# Editing a nanobody against a Rieske protein

The target is a Rieske (2Fe-2S) protein from Micrococcales, possibly a single domain of it.

Target sequence: PGSSAPDSSAPRGQSGGSGADLVALSAVPVGGGVAAQDAAGRPLVVAQPKEGTIVAFSAICTHMGCTVAPQGGEFKCPCHGSVYALASGDNVSGPAPRPLAKVAVKVVKDKVVEA

Starting nanobody (VHH): QVQLVETGGGSVQAGDSLTLSCAASERNLNIVQLGWYRQVPGKEREPVAALQVADGRTNYADSVEGRFTISRDNAKNTMYLRMSSLKPEDTAVYYCAAEVLTSGRRFDIYWGQGTQVTVSS

In silico complex, binder last:
Amino acid sequence: PGSSAPDSSAPRGQSGGSGADLVALSAVPVGGGVAAQDAAGRPLVVAQPKEGTIVAFSAICTHMGCTVAPQGGEFKCPCHGSVYALASGDNVSGPAPRPLAKVAVKVVKDKVVEA
Amino acid sequence: QVQLVETGGGSVQAGDSLTLSCAASERNLNIVQLGWYRQVPGKEREPVAALQVADGRTNYADSVEGRFTISRDNAKNTMYLRMSSLKPEDTAVYYCAAEVLTSGRRFDIYWGQGTQVTVSS
């Protein structure tokens, strides 16, 4: 009983309440963000642009694939200085040609999890 | 502290191949990305190649796509940049870099000291 079927052993498209925890909600500063990684180890940034609003993005800079970090209410790439907006991931300045890829997240109890 | 050591640089002629190596001194870091960068005097350091540790995906600068290959040997804790069909414009100091997710929930980047590659026509 309780054993999973082979075809459903990878429920990534159906993640529910106990999906991969990214960070504690309390660890995400309002007006800022934190670095994290998904269950596969891919780098993410998780932000709280306004109290109660949680967003997440791939941390992979769209210019040349460097890892961006939350800084000063934005996401900044250390390689060529690309800057992305905290709330939307939109590229604001620097050489990056596209926004950061969005990652769907939700808050479950006191945790930010991948949806 | 992470120490990265590049080797394999040197002088070659256009059309030659060269492989750079980057050995890391630390094994207990949560490295999320590895990369190679290069710098020509008077210009900004530019990324050349990157490798995402979690899934092995790679990215390359347009100027080197199809000619350079980044790879990793986990058993030796070593990263490589294989450079083929070298051109004089590939002349630069090449740096390896490691990006680490720290327990403080930030990404740090560690750099090597660089190795010179010179390509003569």

Residues are numbered sequentially along each chain, without an antibody numbering scheme. All structures and outcomes here are computed predictions, and none has been measured in the laboratory.

## The site

One side of the target site is a largely nonpolar surface built from strand residues, including V23, V34, A35, A36 and P43, with Q37 and R42 at its edge. The other is a set of loops carrying I60, M64 to V68, and P78 to H80.

The nanobody lays CDR3 across the strands and onto target T67, while CDR1 and CDR2 reach the region from Q37 to P43 and the nearby loops. Binder framework residues Y37 and P47 rest against the loops around target C66.

Each round edits the incumbent, the best design so far, and is judged against it. Edits always refer to binder residues.

## Round 1: R106I

Binder R106, in CDR3, only grazes target A35. Replacing it with isoleucine is expected to hurt greatly, and the starting design remains the incumbent. The variant has no reliable pose. So faint a contact does not explain the loss, though a β-branched, nonpolar residue might disturb the loop's shape.

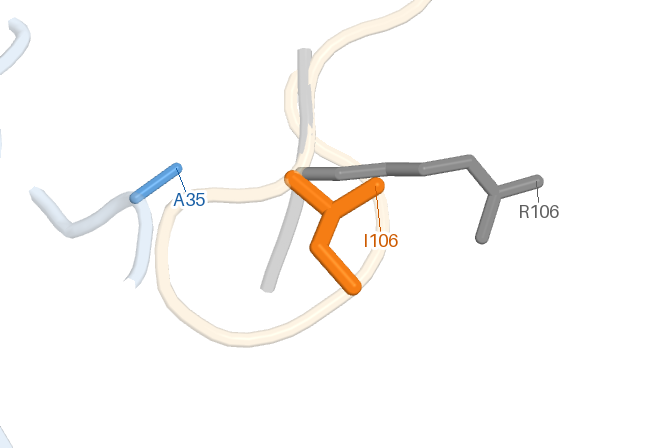
R106I near target A35, with the variant overlaid on the earlier pose; in close-ups the old side chain is gray, the new one orange and target residues blue. The close-ups each come from a single predicted structure, whose polar contacts are dashed; the description keeps to bonds found in a majority of the models.

## Round 2: N30G+D55Y

N30 in CDR1 hydrogen-bonds to target Q37, and D55 in CDR2 forms a salt bridge with target R42. The double variant is predicted to bind worse and is dropped. Its placement is uncertain. Both edits remove a polar partner, and this round cannot apportion the blame.

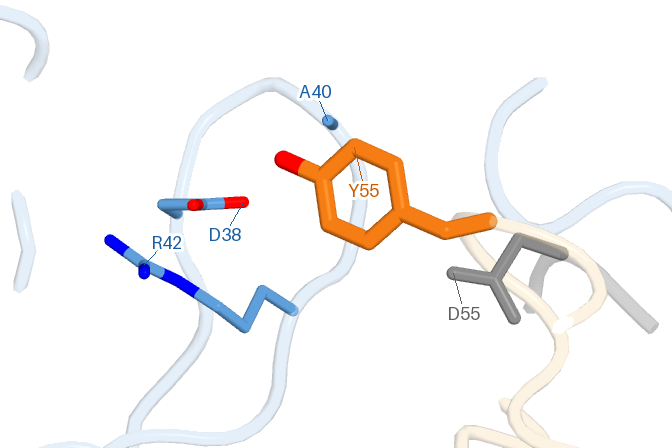
D55Y with target D38, A40 and R42.

## Round 3: D55G

Glycine removes the side chain that pairs with target R42. Predicted binding falls sharply, so the incumbent stands. No dependable pose emerges. Losing the charge pair is a plausible cause, although glycine may also loosen CDR2.

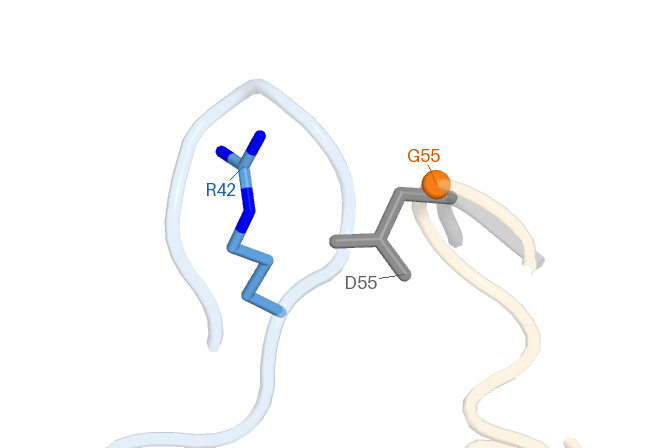
D55G beside target R42, with the variant overlaid on the earlier pose.

## Round 4: V32T+D55Q

V32 in CDR1 rests against target P43, while D55 supplies the salt bridge to target R42. Together the edits are expected to hurt badly, and neither is kept. The variant cannot be placed with confidence. Threonine brings a hydroxyl to a nonpolar contact and glutamine lacks the negative charge, so either could contribute.

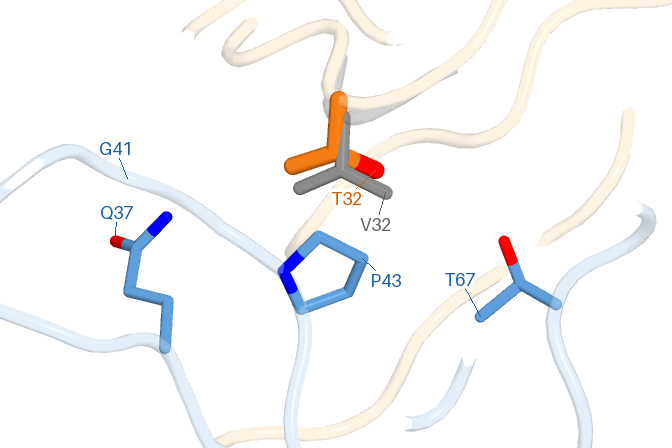
V32T among target Q37, G41, P43 and T67, with the variant overlaid on the earlier pose.

## Round 5: N59L

N59 in CDR2 lies just within reach of target M64 and G65. With leucine, predicted binding is about the same, and the incumbent stays. Leucine skims the same residues, which suggests that it buries too little surface to matter.

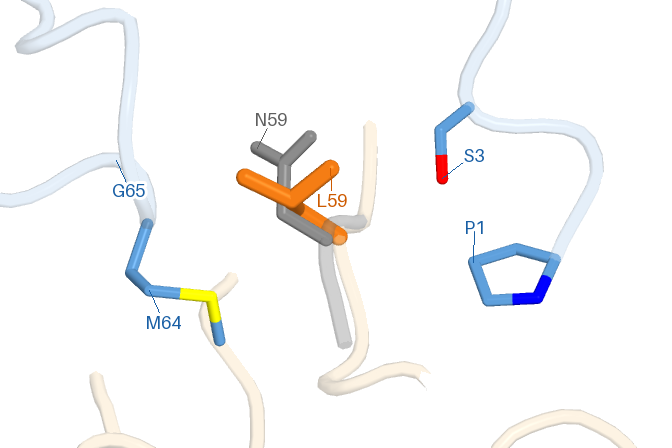
N59L with target P1, S3, M64 and G65.

## Round 6: D55Y

Tyrosine now replaces the partner of target R42 with no accompanying edit. The variant is predicted to bind worse and is set aside. Y55 lies against target A40 and R42, but the salt bridge is gone. This packing may recover part of the loss, which would explain why tyrosine costs less than glycine. The result also shows that D55Y is unfavorable without N30G.

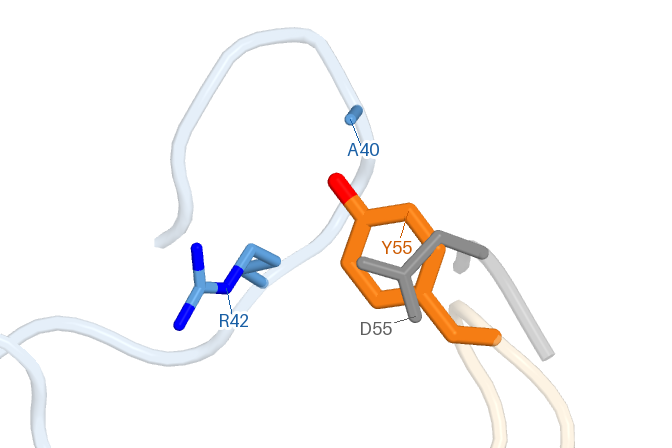
D55Y with target A40 and R42.

## Round 7: L101A

L101 in CDR3 covers target A35, A36 and Q37. Trimming it to alanine is expected to hurt severely, so leucine stays. The variant finds no convincing pose. Target alanines offer little side chain of their own, so the binder probably has to supply the bulk that closes this part of the interface.

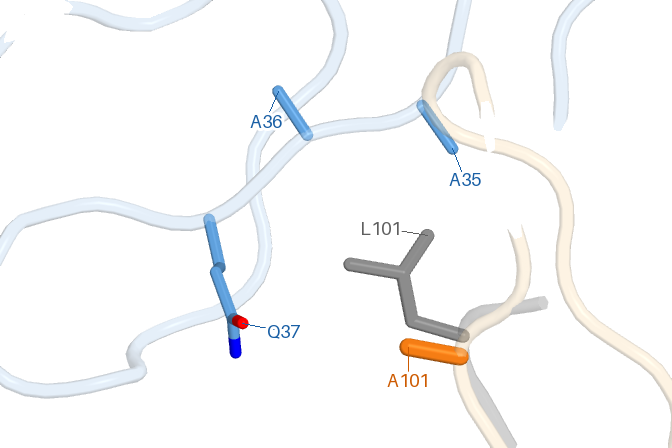
L101A over target A35, A36 and Q37, with the variant overlaid on the earlier pose.

## Round 8: F107L

F107 in CDR3 nestles among target A35, P43, A59 and T67. The leucine variant is predicted to bind far worse and is discarded. Its pose is too uncertain to read contacts from. Leucine is also hydrophobic, so the likely loss is the size and flat shape of a ring that spans both sides of the site.

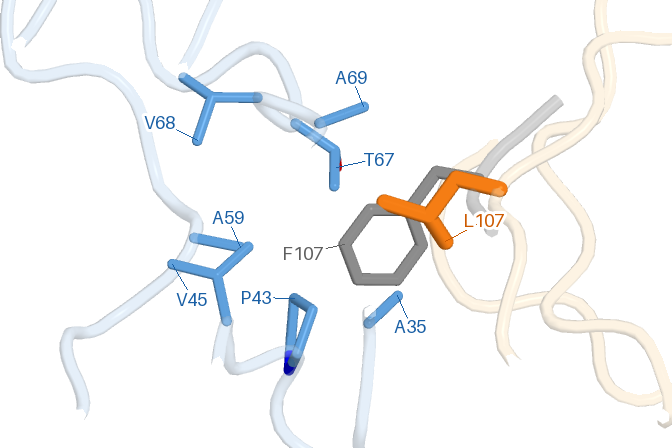
F107L with target A35, P43, V45, A59, T67, V68 and A69.

## Round 9: D55L

Leucine puts a nonpolar side chain of similar size in place of the aspartate that pairs with target R42. This is expected to hurt greatly, and the incumbent is unchanged. No trustworthy pose results. Filling the space is apparently not enough next to a charged arginine.

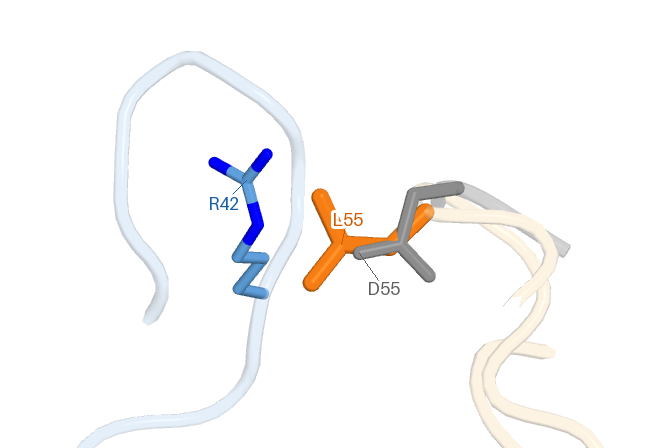
D55L beside target R42, with the variant overlaid on the earlier pose.

## Round 10: E99D

E99 in CDR3 leans on target T67 and hydrogen-bonds to both its side chain and its backbone. Shortening it to aspartate is expected to help, and E99D enters the incumbent.

D99 keeps a hydrogen bond to T67 but gives up the backbone bond, while binder Q33 gains a hydrogen bond to T67. The shorter side chain may let its neighbors settle better around the threonine, and it has less flexibility to lose on binding.

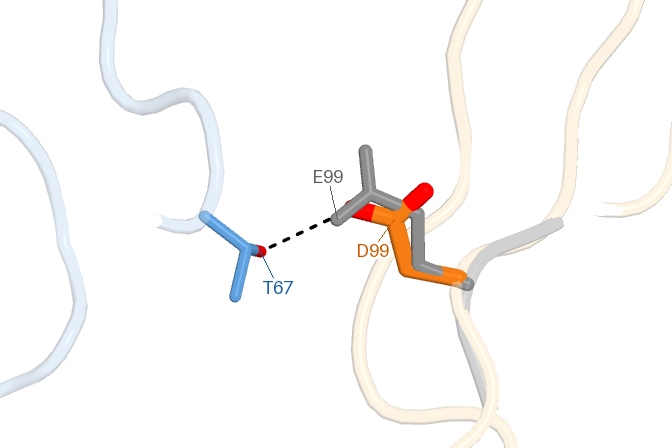
E99D at target T67, with the old binder overlaid on the new pose.

## Round 11: I31T+R105Y

I31 in CDR1 has no consistent contact with the target. R105 in CDR3 lies across target V23, A27 and V34, and its backbone hydrogen-bonds to the backbone of target A35. The pair is predicted to bind better, so both edits join E99D in the incumbent.

T31 likewise makes no lasting contact, and Y105 keeps the same partners and backbone bond. A ring may suit this nonpolar patch better than a charged side chain does, but neither edit is tested alone, so the credit belongs to the pair.

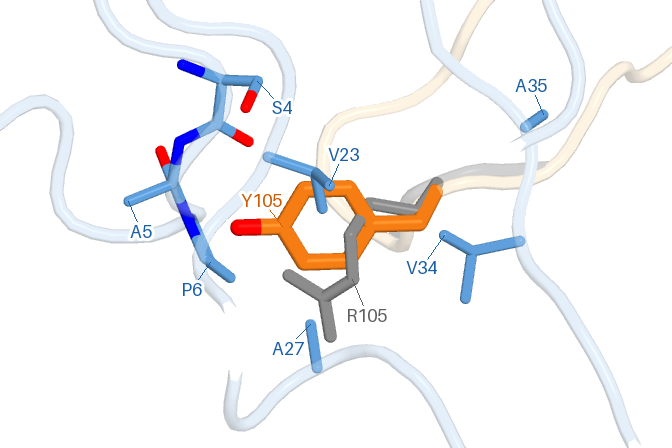
R105Y with target S4, A5, P6, V23, A27, V34 and A35.

## Round 12: D55S

In the current incumbent, D55 only brushes target R42. Serine in its place is predicted to bind much worse and is not adopted. S55 has no stable target contact, and binder Q52 loses a hydrogen bond to the backbone of target G65.

The faint original contact hardly accounts for so large a loss. Aspartate may attract R42 from a distance or help hold CDR2 in position, and either role fits the other substitutions tried here.

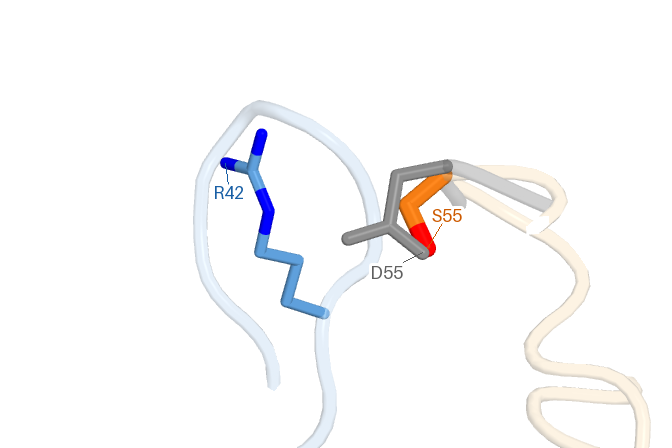
D55S beside target R42.

## Round 13: V32N+D99F

V32 sits against target P43, and D99 hydrogen-bonds to target T67. The combination is expected to hurt, and the incumbent holds.

N32 still touches P43 and adds hydrogen bonds to target Q37 and the backbone of target G41. F99 presses against T67 but cannot hydrogen-bond to it. Losing that polar partner may outweigh the new bonds, or asparagine may fit poorly beside proline; the round cannot separate these explanations.

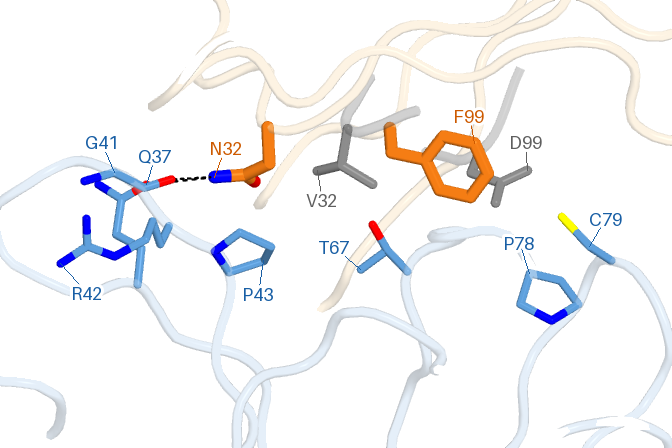
V32N+D99F with target Q37, G41, R42, P43, T67, P78 and C79.

## Round 14: Q33K

Q33 in CDR1 touches target C66 and hydrogen-bonds to target T67 and the backbone of target G65. The lysine variant is predicted to bind better and becomes the incumbent, carrying the earlier gains with it.

K33 makes only glancing contact with those residues. The contacts do not explain the improvement, a reminder that a hydrogen bond in a model need not be a net benefit.

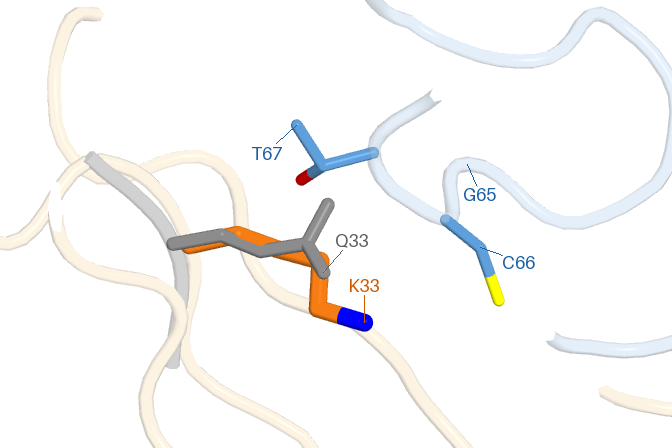
Q33K with target G65, C66 and T67.

## Round 15: N59K+I109L

N59 now rests on target M64, while I109 in CDR3 grazes target P78. Predicted binding drops steeply with these edits, and both are rejected. The variant has no well-defined pose. A charge beside the methionine could be unfavorable, or the altered branching at 109 could shift CDR3, but neither edit is isolated.

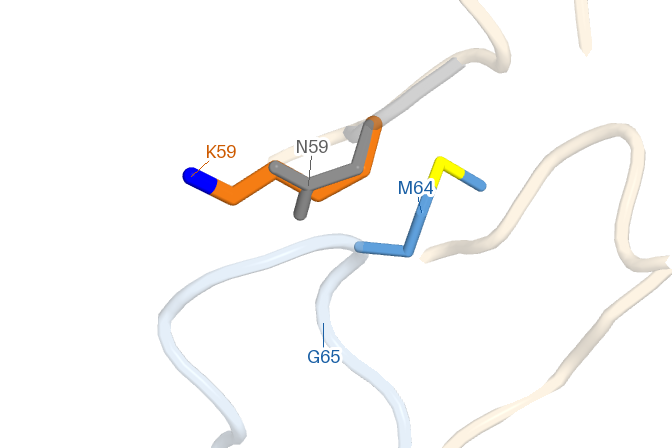
N59K near target M64 and G65, with the variant overlaid on the earlier pose.

## Round 16: N59F

Phenylalanine replaces the asparagine that lies against target M64. The edit is expected to make little difference, so N59 stays. The ring reaches target I60, M64 and G65, yet the wider contact brings no clear predicted gain. As with leucine, extra nonpolar surface here seems tolerated without being needed.

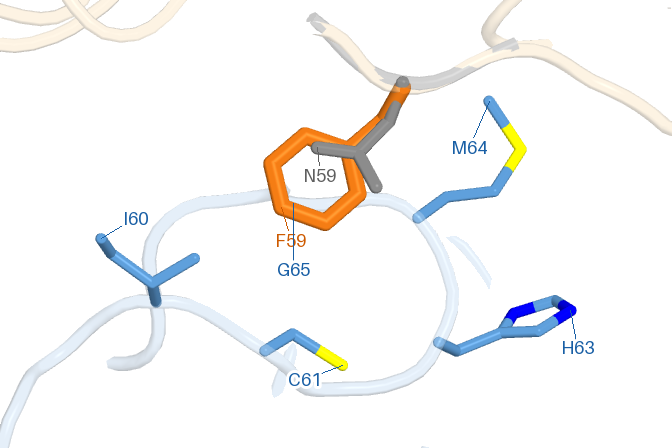
N59F with target I60, C61, H63, M64 and G65.

## Round 17: F107L

This edit returns in the updated incumbent, where F107 still contacts target A35, P43, A59 and T67. Once again it is expected to hurt greatly, and phenylalanine is retained. L107 holds on to T67 alone, supporting the inference that leucine is too small to bridge the pocket.

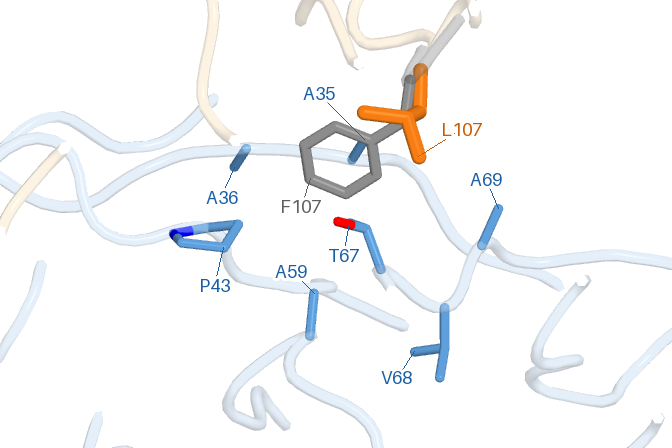
F107L with target A35, A36, P43, A59, T67, V68 and A69.

## Round 18: Y105L

Y105 covers target V23, A27 and V34 and pairs its backbone with target A35. Leucine leaves predicted binding essentially level, and the incumbent keeps tyrosine. L105 loses A27 but retains both valines and the backbone bond. An aromatic ring therefore seems optional on this patch.

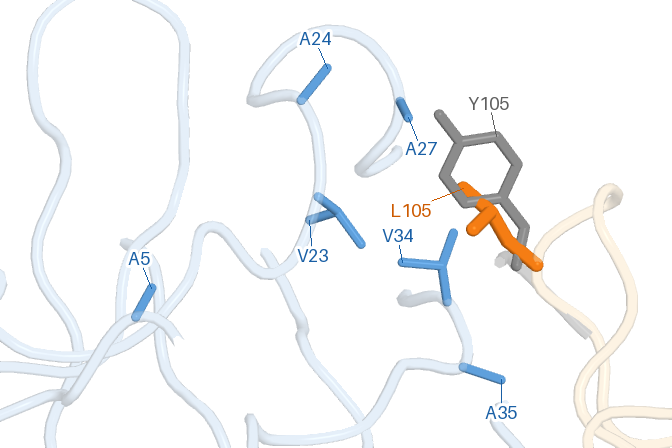
Y105L with target A5, V23, A24, A27, V34 and A35.

## The resulting design

The best design overall is the incumbent from round 14, carrying I31T+Q33K+E99D+R105Y. It is predicted to bind far better than the starting nanobody, and its interface is modelled with confidence.

Final sequence: QVQLVETGGGSVQAGDSLTLSCAASERNLNTVKLGWYRQVPGKEREPVAALQVADGRTNYADSVEGRFTISRDNAKNTMYLRMSSLKPEDTAVYYCAADVLTSGYRFDIYWGQGTQVTVSS

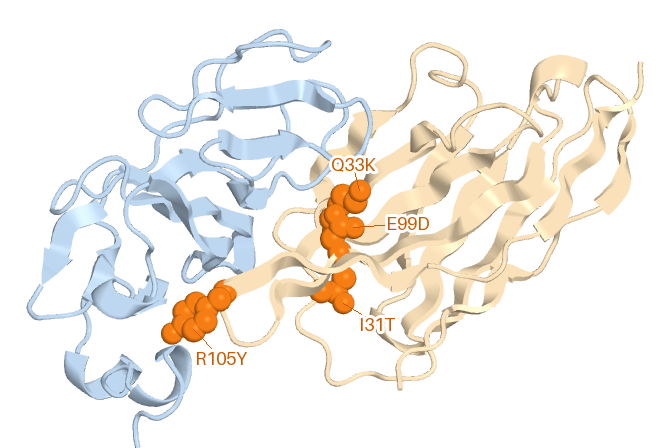
The whole final complex, with the target pale blue, the binder pale orange and side chains that differ from the start shown as orange spheres.

## What this target wants from a binder

The predictions favor a CDR3 that covers the target's nonpolar strands. Binder F107 spans target A35, P43, A59 and T67, and binder L101 covers target A35 to Q37; shrinking either carries a large predicted cost. At binder position 105, tyrosine and leucine serve about equally against target V23 and V34, both preserving the backbone bond to target A35.

Among polar positions, the predictions favor aspartate over glutamate at binder 99, facing target T67, and lysine over glutamine at binder 33, for reasons that remain unclear. They also favor keeping D55 near target R42, since every variant that replaces it is predicted to bind worse, even when the direct contact is faint.

Binder N30, V32, Y37, P47, Q52, A54 and A61 complete the modelled interface, though none is tested alone. Position 59, beside target M64, accepts leucine or phenylalanine without clear benefit.

The changes to avoid, on these predictions, are smaller side chains at 101 and 107, loss of the acid at 55, and isoleucine in place of R106. The paired edits V32N+D99F and N59K+I109L are also disfavored, although the responsible edit in each is unknown.